# Mutating a minibinder against a sulfur carrier protein

A lone tryptophan sits on a strand of the target, the molybdopterin synthase sulfur carrier subunit from unclassified Euryarchaeota, offering a broad ring for nonpolar side chains to rest against.

Target sequence: MRVTVRLMGPYKRAAGIDGDVALDVREPTLGGVLEALAERFPEAGRKLRRSRGKIDPAVWVVLNDAVLRGATPAHAVKDGDRIAFVPIVGGGLR

Starting binder, 66 residues: QPELINFKNNPRVVRELAKDVLRLVKGPDGAREAIRMLAEIARELPSLAEPIREIARLIEKELKKQ

Structure prediction before any mutation:
């Protein structure tokens, strides 16, 4: 399964990329997306995840044109989805 | 519970997201940093720039109230 991810701010800088990145994802969930991200960009993945695999609440997940409030790793994702991880506060500098 | 929110053309959602940001920031300096981050995000997500800028405006308005 393949998705497109856009990293922004501190996650973009940690990954060293400009623009979107295509990822091959095994599990069709946000957790699977985060796992694929962390494998390819370990520092960006670490900044996005809290303890026990939870997504940092200072990060919005934008799935296509919609914001997922309270996004969890279990949320379903399909082939061809576009995901942006949006840092709402500057917590990534800490 | 996960909630999928389309905030393009949705002023109520814009206000709720501004409240979420205000709950996460620490003091006026945190709020100013969030405004700067939102401006950067608006440049990187042009299709969502208008609602993102409105979120930043609401935060700035609240910051001026003390």

That tryptophan, W60, met binder residues L17, V21 and I55. The binder's short strand made backbone hydrogen bonds with target V67 and R69, while its second helix lay across target M8, V86 and P87. All structures and outcomes were computed rather than measured, with each effect reflecting how a predictive model judged the variant's interface. Mutated positions always belong to the binder, and the starting design was the first running best.

1. The first variant changed M to L at position 37, and the predicted effect was neutral. This second-helix residue traded packing on target P87 for packing on V89, apparently an even exchange. The mutation was not kept.

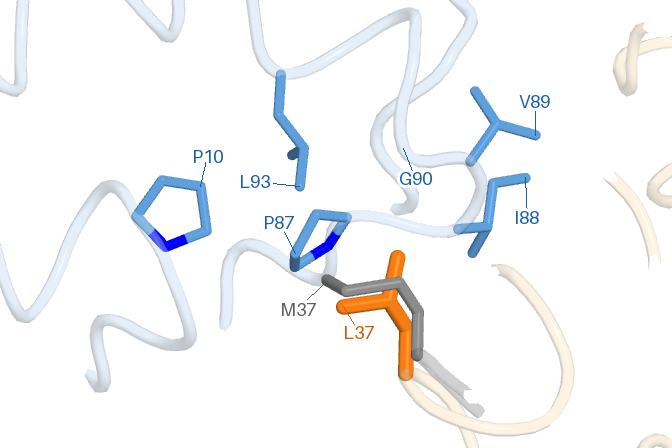
M to L at position 37 near target P87, I88 and V89, with the old side chain gray, the new one orange and target residues blue. The close-ups each come from a single predicted structure, whose polar contacts are dashed; the text goes by what most predictions agree on, which may be fewer bonds.

2. Changing P to T at position 2 and V to A at position 25 also had a neutral predicted effect. Where proline had only grazed the target, threonine packed against L68, G70, A71 and H75 and hydrogen-bonded to the backbone of G70 and T72. Position 25 stayed at the fringe of target V89, and binder E16 gained a salt bridge to target R69. Why these additions brought no benefit was unclear, and neither mutation was retained.

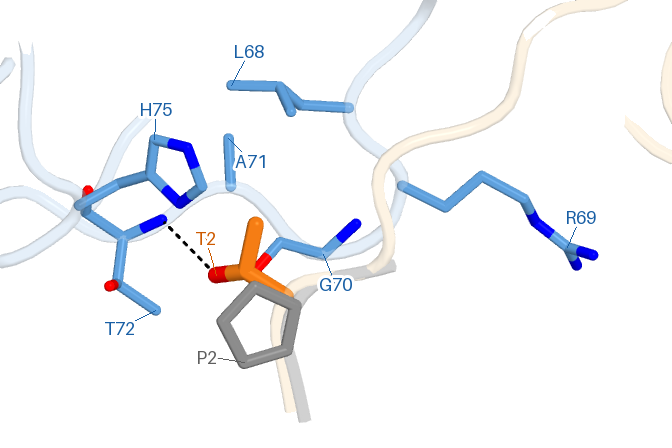
P to T at position 2, beside target L68, G70, T72 and H75.

3. For E to A at position 16 with L to F at position 38, the predicted effect was neutral. The larger phenylalanine reached target W60 and I88, whereas leucine had merely brushed I88. Position 16 remained marginal to target R69. Despite the added packing, the starting design stayed the running best.

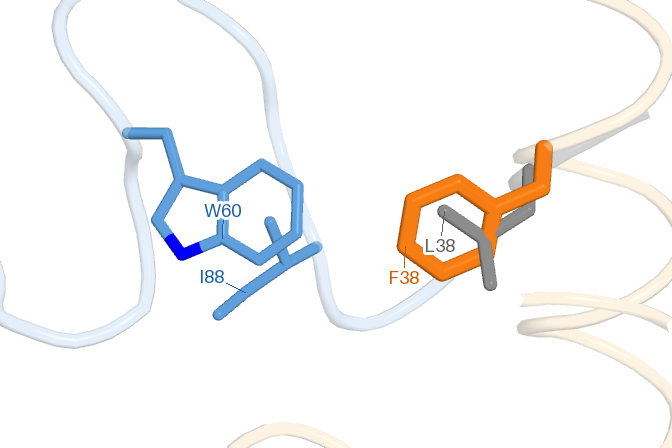
L to F at position 38, with target W60 and I88.

4. The pair E to D at position 40 and L to D at position 48 had a negative predicted effect and was discarded. Binder E40 had lightly touched target G9, and L48 had skirted target V62 and D65. The variant could not be placed reliably on the target, leaving its contacts and the cause uncertain.

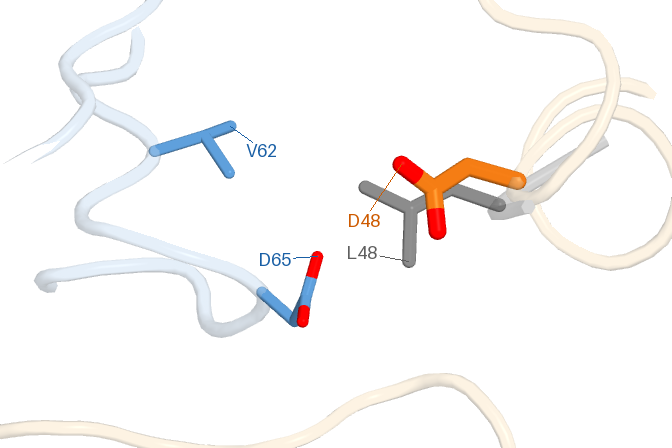
L to D at position 48, with target V62 and D65.

5. With I to W at position 5 and A to M at position 34, the predicted effect was neutral. Tryptophan preserved the backbone bond to target V67 and the contact with R69, while adding packing on V67. Methionine reached target I88 and V89, and binder L24 also met I88. The extra bulk brought no evident advantage and was not kept.

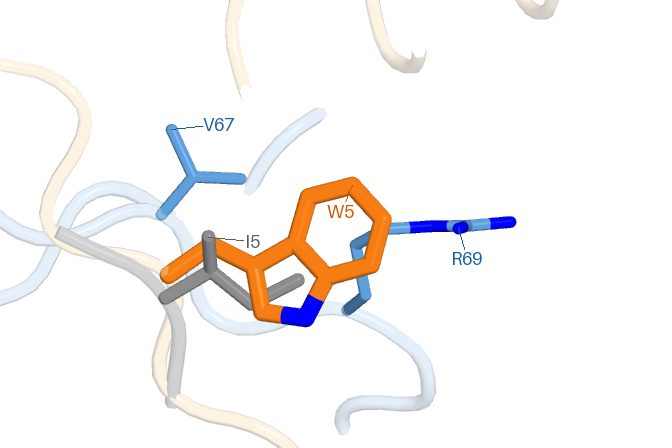
I to W at position 5, beside target V67 and R69.

6. Mutating G to R at position 30 and I to A at position 41 gave a positive predicted effect. Arginine only skimmed target V89 and G92, and alanine gave up most of the packing on target M8 and V86. However, binder E33 gained a hydrogen bond to the backbone of target G90, and M37 gained packing on target I88 and G90. A smaller residue at 41 may have let the helix settle against this loop, although neither mutation was tested alone. Both entered the running best.

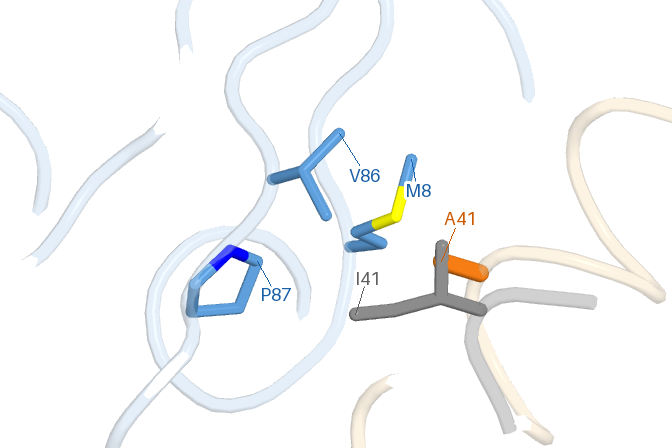
I to A at position 41, facing target M8, V86 and P87.

7. The predicted effect of M to I at position 37 was negative. Isoleucine still met target P87 and G90 but exchanged I88 for V89. Its branch close to the backbone may have fitted this helical position poorly, and methionine stayed.

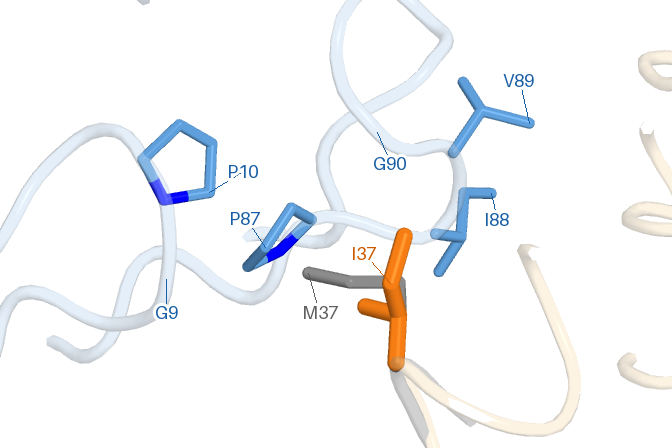
M to I at position 37, with target P87, I88, V89 and G90.

8. Combining F to N at position 7 with L to E at position 48 produced a negative predicted effect. Asparagine lost the ring's packing on target V67, and position 48 moved from target D65 to V89 as the binder adopted a different placement. Either replacement of a nonpolar residue could have caused the shift, and both were dropped.

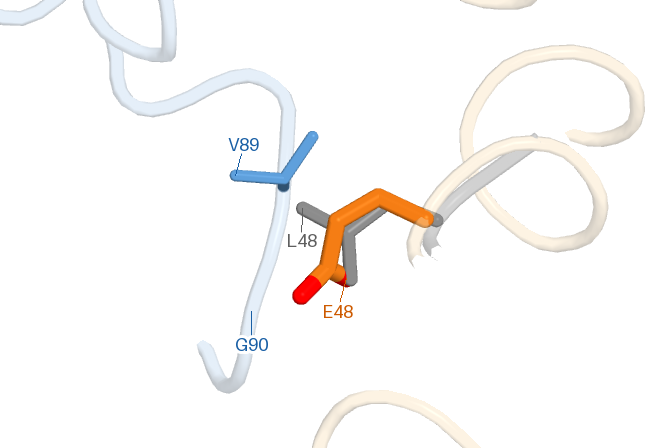
L to E at position 48 near target V89 and G90, with the old binder overlaid on the new placement.

9. For L to F at position 4 and I to T at position 55, the predicted effect was negative. Phenylalanine kept contact with target L63, A66 and L68 and added H75, while binder F7 gained target W60. Threonine still touched W60 but offered it less nonpolar surface. That, or crowding at position 4, might explain a result the contacts alone did not. The running best was unchanged.

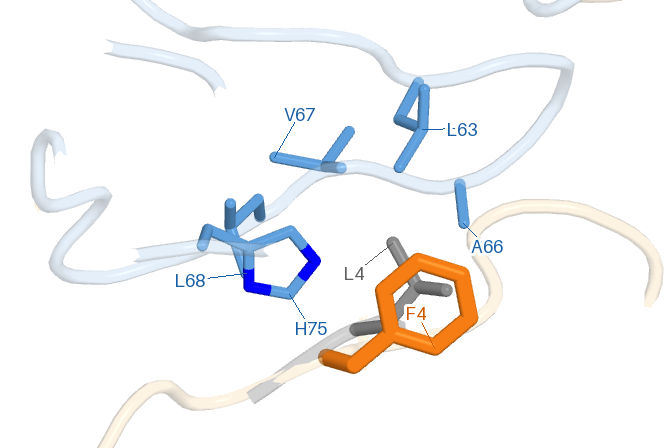
L to F at position 4, among target L63, A66, L68 and H75.

10. E to M at position 16 together with M to L at position 37 had a positive predicted effect. On the first helix, a salt bridge to target R69 gave way to packing, which arginine's long side chain can also support. Leucine held target P87 and I88 and exchanged G90 for V89. Unlike isoleucine in variant 7, it preserved the I88 contact. Leucine had been neutral in the starting design, however, so its share of the gain was uncertain. Both mutations were carried forward.

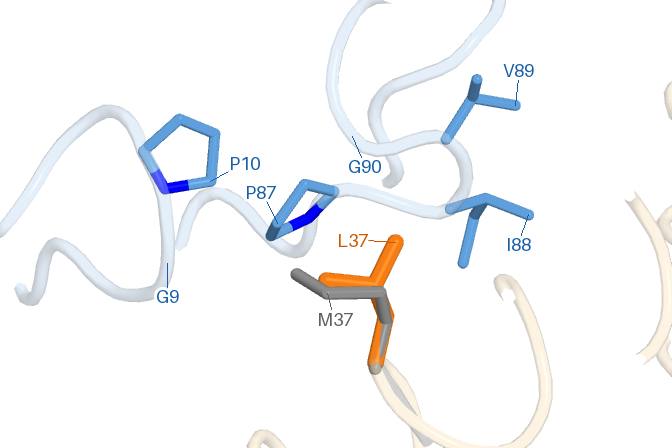
M to L at position 37, with target P87, I88, V89 and G90.

11. The single mutation I to V at position 5 had a positive predicted effect and was kept. Valine retained the backbone bond to target V67 and the packing on R69, and added packing on V67. Elsewhere, binder L24 lost target A58, and E33 lost its hydrogen bond to target G90. Because tryptophan had made the same local contacts without benefit, valine's compactness and preference for strands may have mattered more.

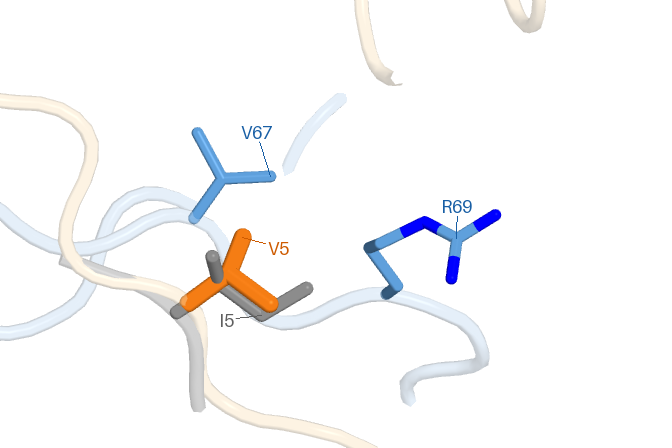
I to V at position 5, beside target V67 and R69.

12. When L to V at position 4 accompanied V to A at position 25, the predicted effect was negative. The shorter strand residue kept target L68 but lost L63 and A66, while position 25 remained peripheral to target V89. The lost reach at position 4 seemed the likelier cause, since alanine at 25 had appeared in a neutral variant. Neither was adopted.

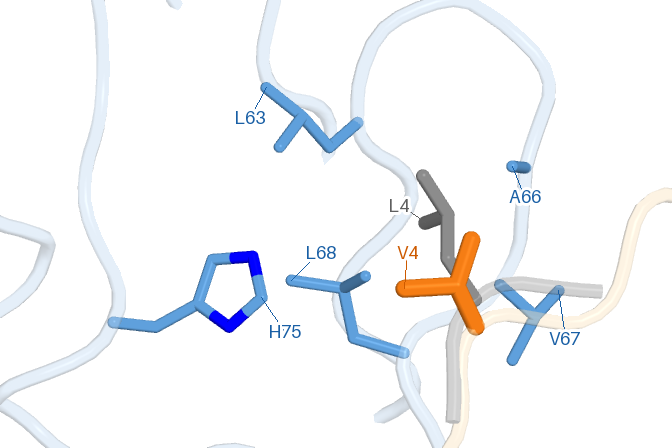
L to V at position 4, with target L63, A66 and L68.

13. Changing E to D at position 3 and A to V at position 41 had a strongly negative predicted effect. The shorter aspartate kept the backbone bond to target R69 but lost the salt bridge. Valine restored packing on target M8 and V86, yet binder L37 lost target P87 and I88, and E40 lost its bond to the backbone of target G9. Bulk at 41 may have displaced the helix, consistent with variant 6, but the two mutations were not separated. Both were rejected.

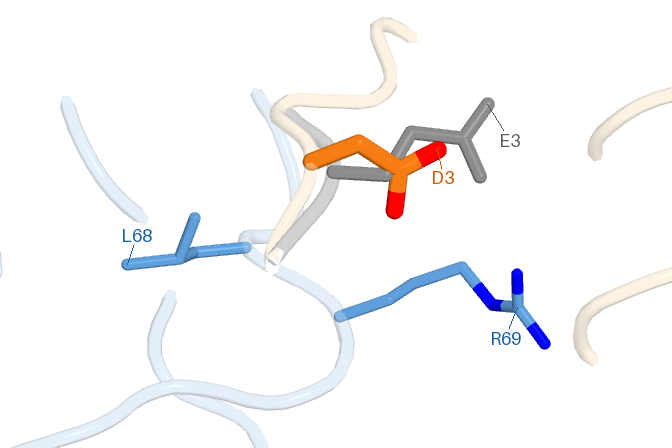
E to D at position 3, beside target L68 and R69.

14. The predicted effect of M to Q at position 16 with E to V at position 44 was negative. Glutamine largely withdrew from target R69. Valine kept the backbone bond to target R6 and packed on R6 and M8, but could not replace glutamate's salt bridges to R6 and K12. New contacts from binder L24 to target A58 and binder S47 to target D65 apparently did not compensate, and the running best stood.

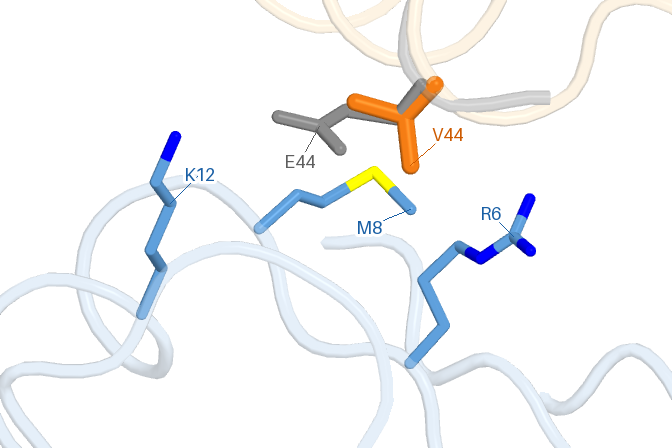
E to V at position 44, facing target R6, M8 and K12.

15. With V to A at position 13 and V to I at position 21, the predicted effect was positive. Position 13 made no consistent target contact in either form. Isoleucine met target W60 and I88 as valine had, perhaps filling the space more fully. Binder V5 lost packing on target V67, and L38 on target W60, so the contacts did not clearly explain the gain. Both mutations were retained.

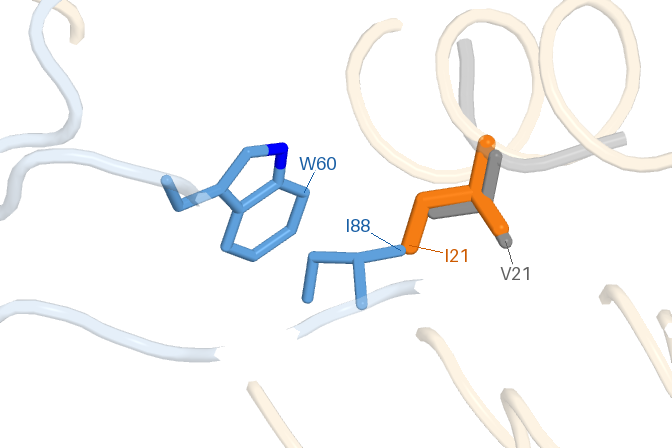
V to I at position 21, with target W60 and I88.

16. Q to S at position 1 and A to S at position 34 gave a positive predicted effect, and both were kept. Position 1 still hardly reached target R69, but the new hydroxyl at 34 hydrogen-bonded to the backbone of target I88. Binder V25 gained packing on target V89, and L38 regained target W60. The hydrogen bond plausibly helped anchor the target loop, although its contribution was not isolated.

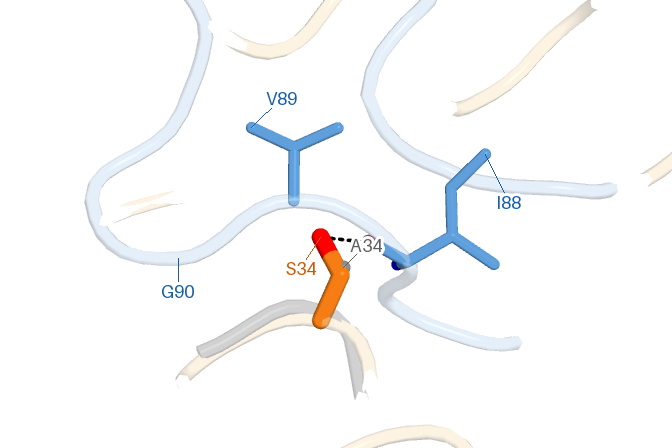
A to S at position 34, beside target I88, V89 and G90.

Variant 16 was the best design overall, with a confidently modelled interface and a large predicted improvement over the start.

Final sequence: SPELVNFKNNPRAVRMLAKDILRLVKGPDRARESIRLLAEAARELPSLAEPIREIARLIEKELKKQ

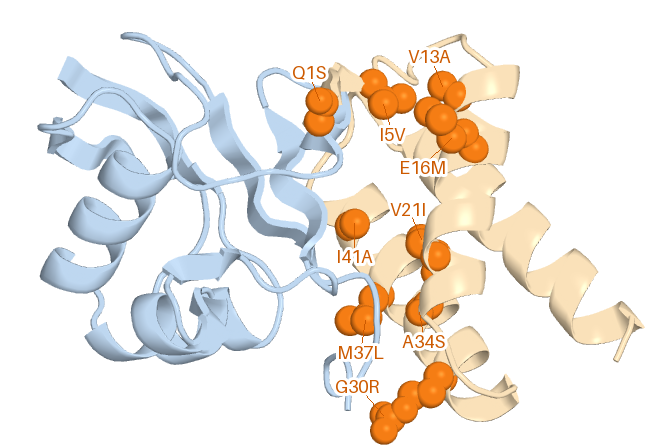
The final complex, with the target pale blue, the binder pale orange and side chains that differ from the start as orange spheres.

The predictions favored a binder strand paired with target V67 and R69. It carried glutamate at 3 to reach the charge of R69, leucine at 4 to span target L63, A66 and L68, and compact valine at 5. Binder M16 and D20 gave R69 further packing and a salt bridge, and F7 rested on target V67. Nonpolar residues at binder positions 17, 21, 38 and 55 covered target W60.

Along the second helix, the favored combination was serine at 34 for the backbone of target I88, leucine at 37 against target P87 to V89, and small alanine at 41. Glutamates at 40 and 44 served the target's G9 backbone and its R6 and K12 charges, respectively. The predictions disfavored isoleucine at 37 and, on the weaker evidence of paired mutations, shorter residues at 3 or 4, more bulk at 41, loss of charge at 44, and polar replacements at 7, 48 or 55.